# Minibinder mutations against a putative pterin-4-alpha-carbinolamine dehydratase

The target is a putative pterin-4-alpha-carbinolamine dehydratase from Saccharophagus degradans.

Target sequence: MTDLYQQTCEVCRADAPRVPVDEAEVMLEEIPLWRIQQQEGVKQLARNFKFKNFIEALAFTNTVANLAEEEGHHPKLVLEWGSVEVVWWTHKIKGLHKNDFVMAAKTDKLYEG

Starting binder: DPMIIIVKFAEMDEDDDDDSEKEKAKKLKKAIKKISALVKKTFGGMAGGRTQFVYDDKKLELTVPIPPQ

Backbone model:
Amino acid sequence: MTDLYQQTCEVCRADAPRVPVDEAEVMLEEIPLWRIQQQEGVKQLARNFKFKNFIEALAFTNTVANLAEEEGHHPKLVLEWGSVEVVWWTHKIKGLHKNDFVMAAKTDKLYEG
Amino acid sequence: DPMIIIVKFAEMDEDDDDDSEKEKAKKLKKAIKKISALVKKTFGGMAGGRTQFVYDDKKLELTVPIPPQ
Repeated sequence: MTDLYQQTCEVCRADAPRVPVDEAEVMLEEIPLWRIQQQEGVKQLARNFKFKNFIEALAFTNTVANLAEEEGHHPKLVLEWGSVEVVWWTHKIKGLHKNDFVMAAKTDKLYEG
Repeated sequence: DPMIIIVKFAEMDEDDDDDSEKEKAKKLKKAIKKISALVKKTFGGMAGGRTQFVYDDKKLELTVPIPPQ
């Protein structure tokens, strides 16, 4: 079993099933600081990252944005002074795909170095 | 899937100085202007020339939509 952060996003078909709750719980063990939230019936992975100031938060936002472009899978990023909230979900299936967990794990690695 | 970057201009600091509400508002306006310019410089290439950065004065939020490449 390969750690999530080492994996690459796969093509997600529009008819792909959403990740079942039991599989999501297993993957959350690798990304324990992330939470599942629901916006308008759509499940999402979210985490807030803390920084000393706006410049460091902006730099992290840019780094995650570049990762998203590289992997072809894109988040919502909420930047404010000293904090970045990163939200992953898969638009095509209006919910969570394994790719979202992969990207969350990669996002953690960008923060930890 | 588009990437959406939202910049929130939090309430000014919690400092204890004697700034009036008028002084706090001036500092916030200056910070928003400076930060918006920096955000546009940072993400302008990725967003492309057609993307409009949208500022919501009531929410104190700048929205930077990055279209799919």

All structures and binding effects here are computed estimates, untested by experiment.

## 1. What does I4V+M46W+I66E do to the starting binder?

Predicted binding is far weaker. Binder V4 keeps its backbone pairing with target L77 and adds P75 and K76, W46 still covers target A65 and E69, and position 66 stops grazing E69. Binder M3 loses target E69 and L77, which may matter, but no single mutation can be blamed.

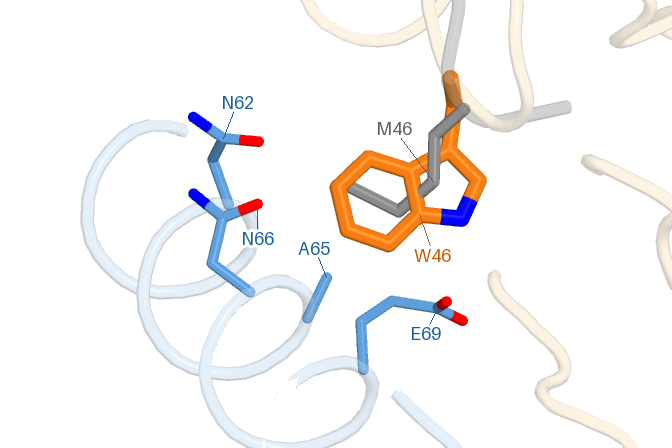
M46W beside target N62, A65, N66 and E69, with the old side chain gray, the new orange and target residues blue. Dashes in these pictures mark polar contacts in a single prediction; the description keeps to bonds found in a majority of the models.

## 2. How does F43S in the first helix fare?

It ranks far lower. Binder F43 lies against target L58, T61 and N62, whereas the serine mutant cannot be placed reliably. A small polar side chain probably cannot replace the ring's broad nonpolar surface.

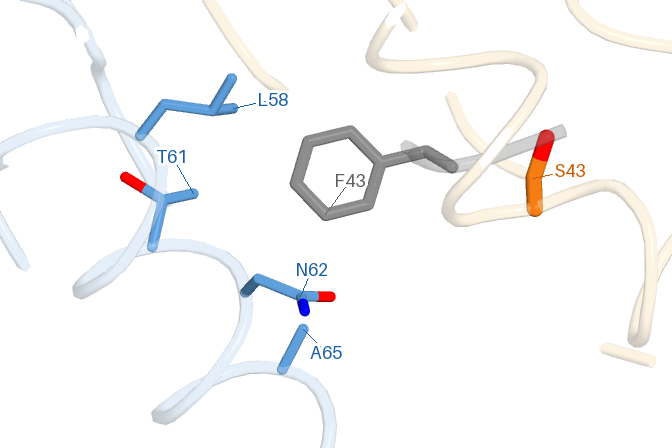
F43S overlaid on the earlier pose, with target L58, T61, N62 and A65.

## 3. What follows from V39L in the same helix?

The mutant ranks worse. Binder V39 packs against target F54, while leucine only brushes L58. Despite contacts gained elsewhere, the longer side chain seems to fit less well.

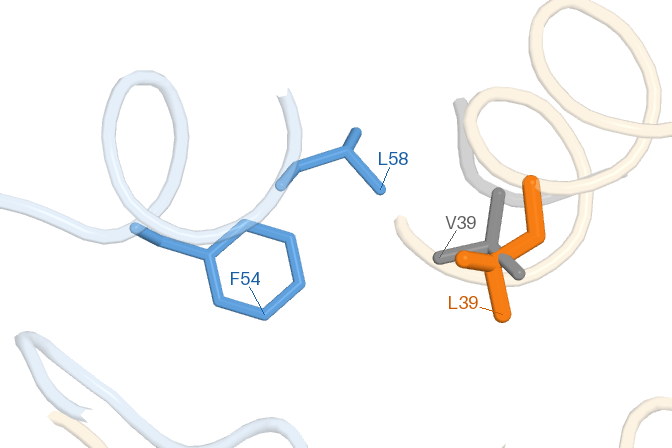
V39L near target F54 and L58.

## 4. Where does D1G+L38Y+F43D rank?

It ranks far lower, with no dependable pose. Originally binder D1 meets target H74 and H91, and binder L38 and F43 share target L58. Trading the ring for a charge is a plausible cause, given F43S, though not isolated here.

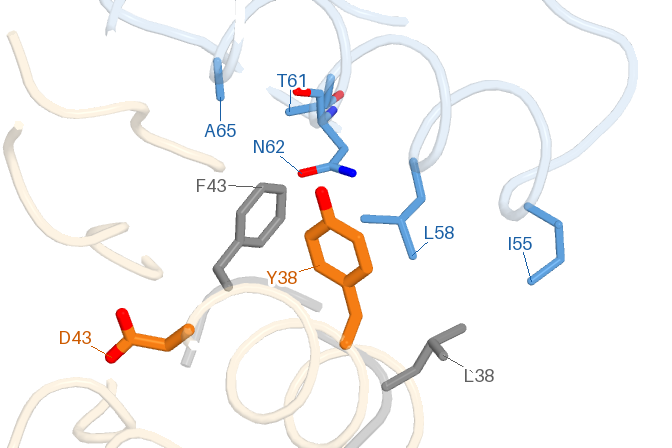
L38Y+F43D overlaid on the earlier pose, with target I55, L58, T61, N62 and A65.

## 5. What is the effect of I35N in the first helix?

Predicted binding is stronger, and this mutant becomes the running best. Asparagine touches target F54 as isoleucine does, while binder M3, L38 and M46 lose target L77, L58 and E69, respectively. These contacts do not explain the gain.

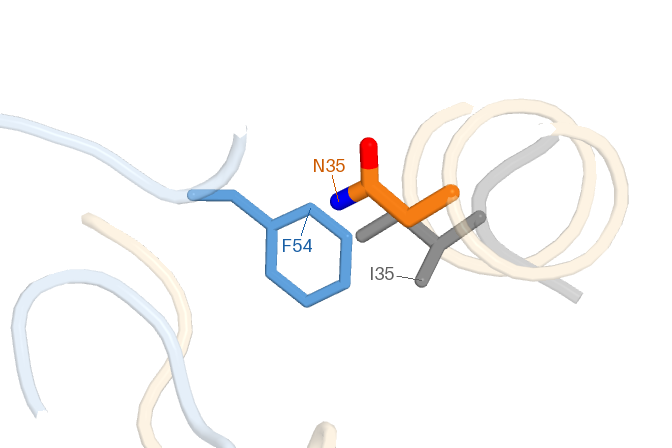
I35N beside target F54.

## 6. How does D1S compare with the I35N design?

It ranks about the same and is not kept. Serine retains the backbone hydrogen bond to target H74 and the packing against H91. It loses aspartate's hydrogen bond to H91, which appears dispensable.

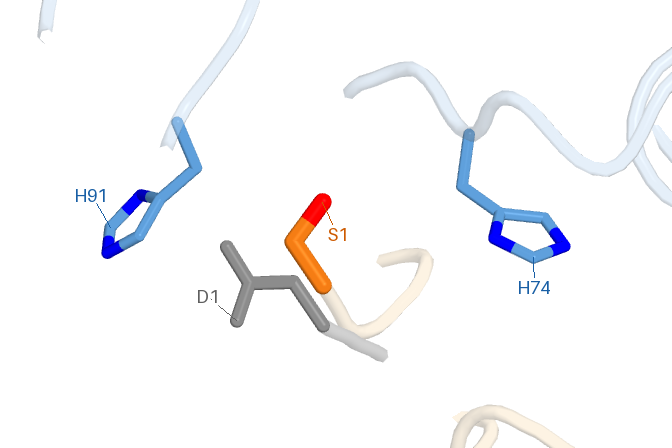
D1S with target H74 and H91.

## 7. What does the loop mutation E14V do?

Predicted binding hardly changes. Neither side chain holds a steady target contact. Binder F9 now reaches target F54 and binder Q69 bonds to target E69, but the running best stands.

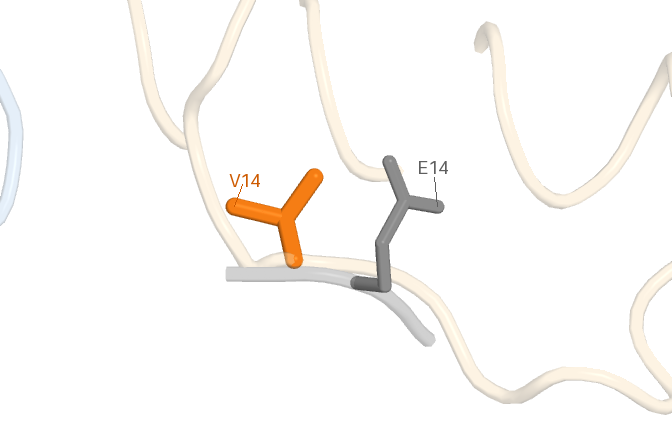
E14V, with no target residue close enough to draw.

## 8. How does D1Y+K8R+M46H fare?

The model finds it less likely to bind. Binder R8 adds a salt bridge to target E80, H46 trades packing against target A65 for hydrogen bonds to N62 and E69, and Y1 loses the hydrogen bond to target H91. The new polar contacts may not repay the cost of shedding water, though the mutations' effects cannot be separated.

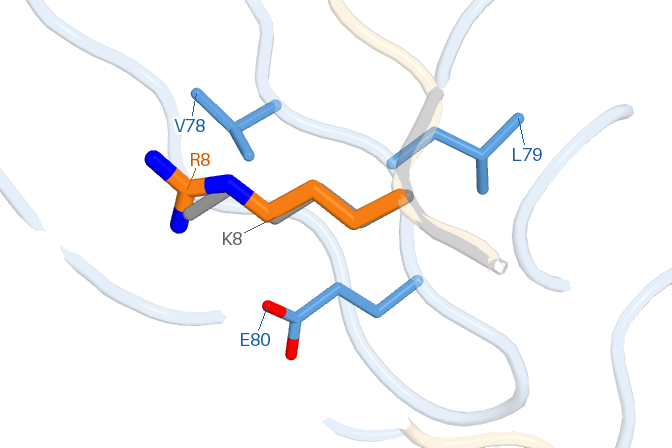
K8R with target V78, L79 and E80.

## 9. What happens with D13P in the loop?

The rank is essentially unchanged, so D13 stays. Proline rests against target W81 just as aspartate does, suggesting that this contact needs no charge. New contacts from binder K8 and F9 bring no clear benefit.

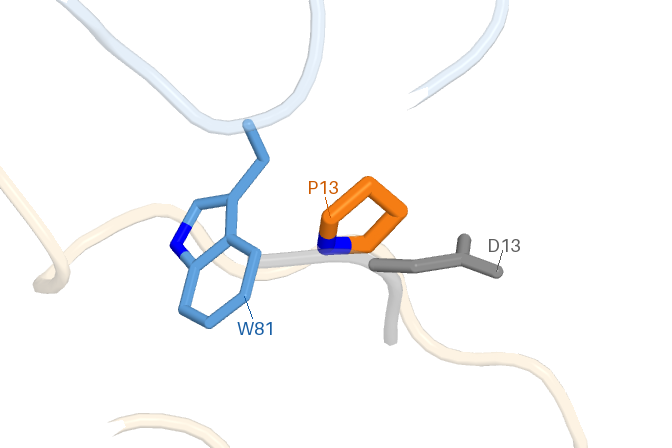
D13P beside target W81.

## 10. Where does I5F+V7K+V39F rank?

It ranks far worse, and its placement is uncertain. In the running best, binder I5 meets target T61 and L77, V7 meets F54 and L79, and V39 meets F54. Added rings and a charge probably crowd and disrupt this largely nonpolar cluster.

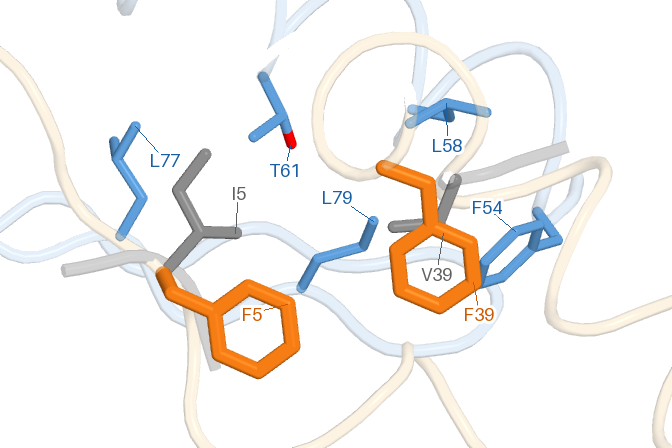
V39F and I5F overlaid on the earlier pose, with target F54, L58, T61, L77 and L79.

## 11. What comes of M3Y+K8Y+M12L?

Predicted binding is much weaker, with no reliable pose. Beforehand, binder M3 nestles among target A65, E69, H74 and P75, K8 lies on target V78, and M12 on target W81. Rigid rings may suit the strand less than flexible chains, but the cause is unresolved.

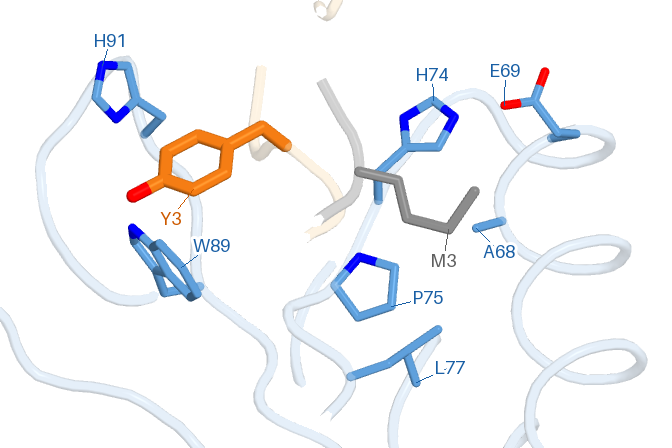
M3Y with target A68, E69, H74, P75, L77, W89 and H91.

## 12. How does D13L affect the ranking?

It ranks about level and is not carried forward. Leucine loses aspartate's steady contact with target W81, so that loop contact seems to contribute little.

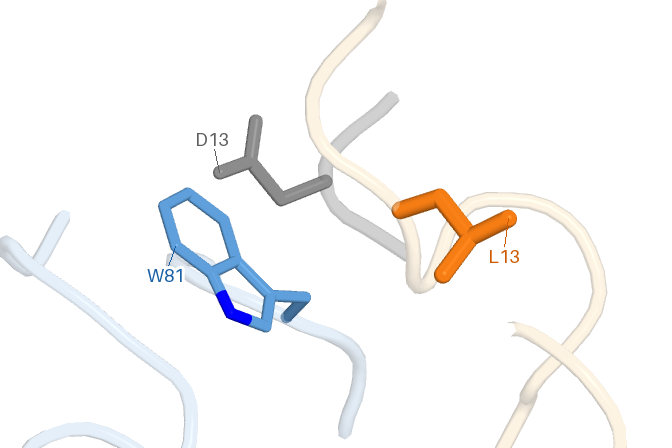
D13L near target W81.

## 13. What does K8V in the first strand do?

This mutant is far less likely to bind, by the model. Binder K8 packs against target V78 and pairs with the backbone of L79, while valine yields no trustworthy pose. Lysine's reach, or its charge near target E80, may be what is missed.

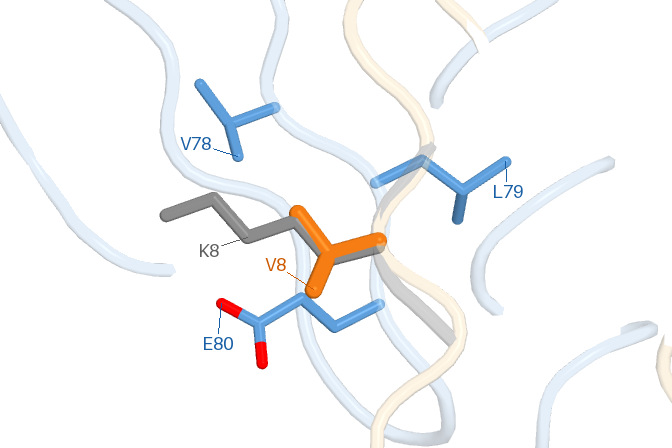
K8V with target V78, L79 and E80.

## 14. How does I6V+D13T+N35H compare?

It ranks alongside the running best, which stays. Binder V6 preserves the backbone bonds to target L77 and L79, H35 still meets target F54, and T13 only skims target W81. Backbone pairing plausibly tolerates the smaller side chain at position 6.

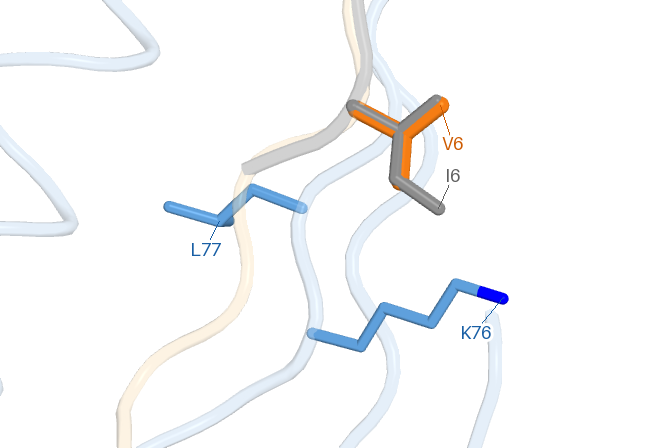
I6V with target K76 and L77.

## 15. What follows from I5M+V7Y+K8W?

The mutant ranks far lower and has no convincing pose. The original strand residues cover target F54, T61 and L77 through L79. Large aromatics may keep the strands from pairing, although no mutation is tested alone.

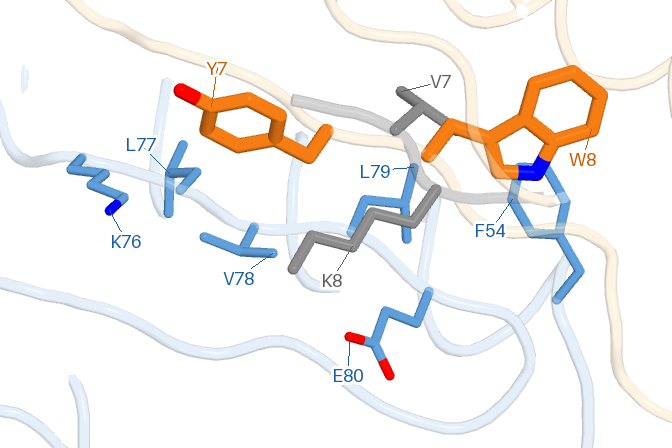
K8W and V7Y with target F54, K76, L77, V78, L79 and E80.

## 16. Where does I6L+E11M+N35E rank?

It ranks much the same and is set aside. Binder L6 keeps the backbone pairing and E35 keeps target F54. Binder positions 11 to 13 lose touch with target W81, again suggesting that this loop carries little of the interface.

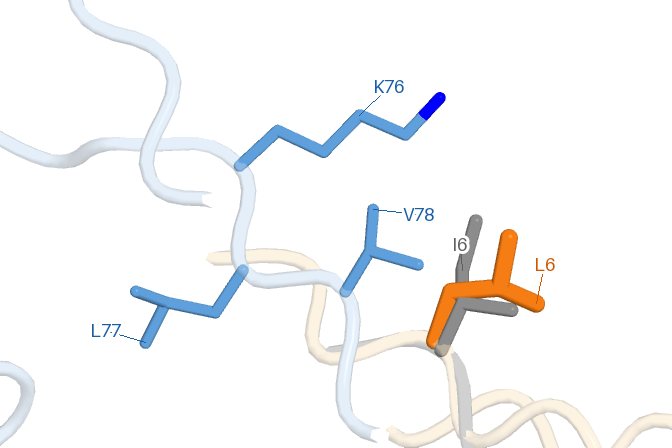
I6L with target K76, L77 and V78.

## 17. What is the effect of I4L?

Predicted binding is similar, and I4 remains. Leucine keeps the backbone bond to target L77, adds another to P75 and leans on K76. These additions at the strand's end apparently offer little.

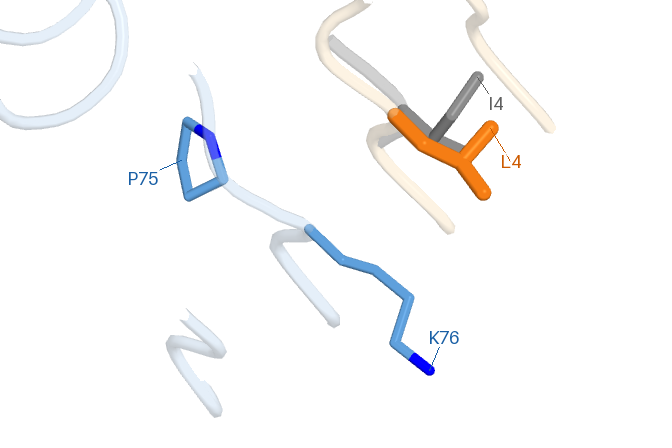
I4L with target P75 and K76.

## 18. How does E11D fare?

Its rank barely moves, leaving the running best in place. Binder E11 grazes target E80 and W81, and the shorter aspartate grazes only W81. Such light contact probably matters little.

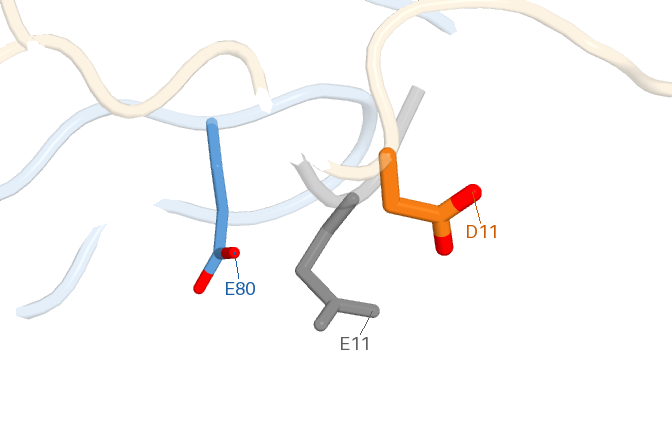
E11D near target E80.

## 19. What does D1S+E14V+D15A do?

It ranks higher and becomes the running best. Binder S1 only brushes target H74, giving up the hydrogen bonds to H74 and H91, and positions 14 and 15 have no steady target contact before or after. Binder K8 gains target E80, while M12 loses target W81.

D1S and E14V each change little alone, so D15A or the combination may be responsible. The contacts offer no clear explanation, though removing negative charges might ease repulsion, including within the binder's acidic loop.

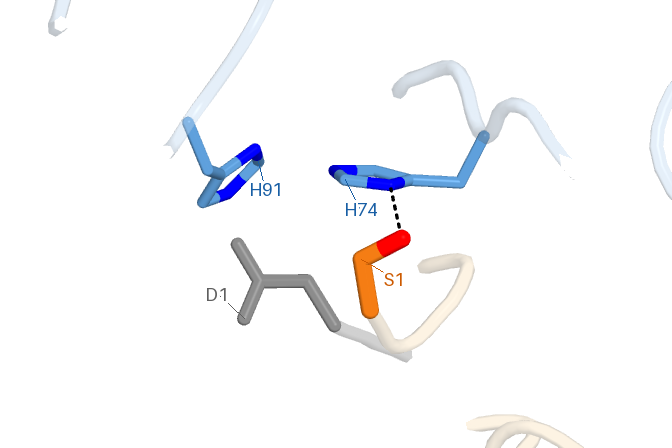
D1S with target H74 and H91.

## What this target wants from a binder

The best design overall carries D1S+E14V+D15A+I35N. It ranks far higher than the start, and its interface is predicted with confidence.

Final binder: SPMIIIVKFAEMDVADDDDSEKEKAKKLKKAIKKNSALVKKTFGGMAGGRTQFVYDDKKLELTVPIPPQ

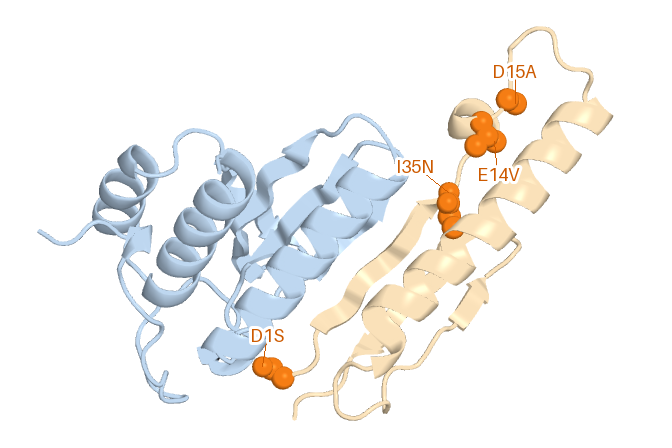
The final complex, with the target pale blue, the binder pale orange and side chains that differ from the start as orange spheres.

The predictions favor a binder strand whose positions 4, 6 and 8 pair with the backbone of target L77 and L79. Along it they favor flexible M3 near target A65 and P75, aliphatic I5 against target T61 and L77, compact V7 against F54 and L79, and long, positive K8 over V78 and E80. From the binder's helix, small V39 meets target F54, while T42 and aromatic F43 cover target L58 and N62. At binder position 35, asparagine ranks above isoleucine, and histidine and glutamate appear tolerated in combined mutants.

Binder positions 4 and 6 accept some similar aliphatic residues, and positions 1 and 11 to 15 appear to carry little of the interface, with fewer acidic residues there in the best design. The predictions disfavor a small polar replacement for F43, leucine at 39, valine at 8, and combinations that put bulky rings or charge at binder positions 3, 5 and 7.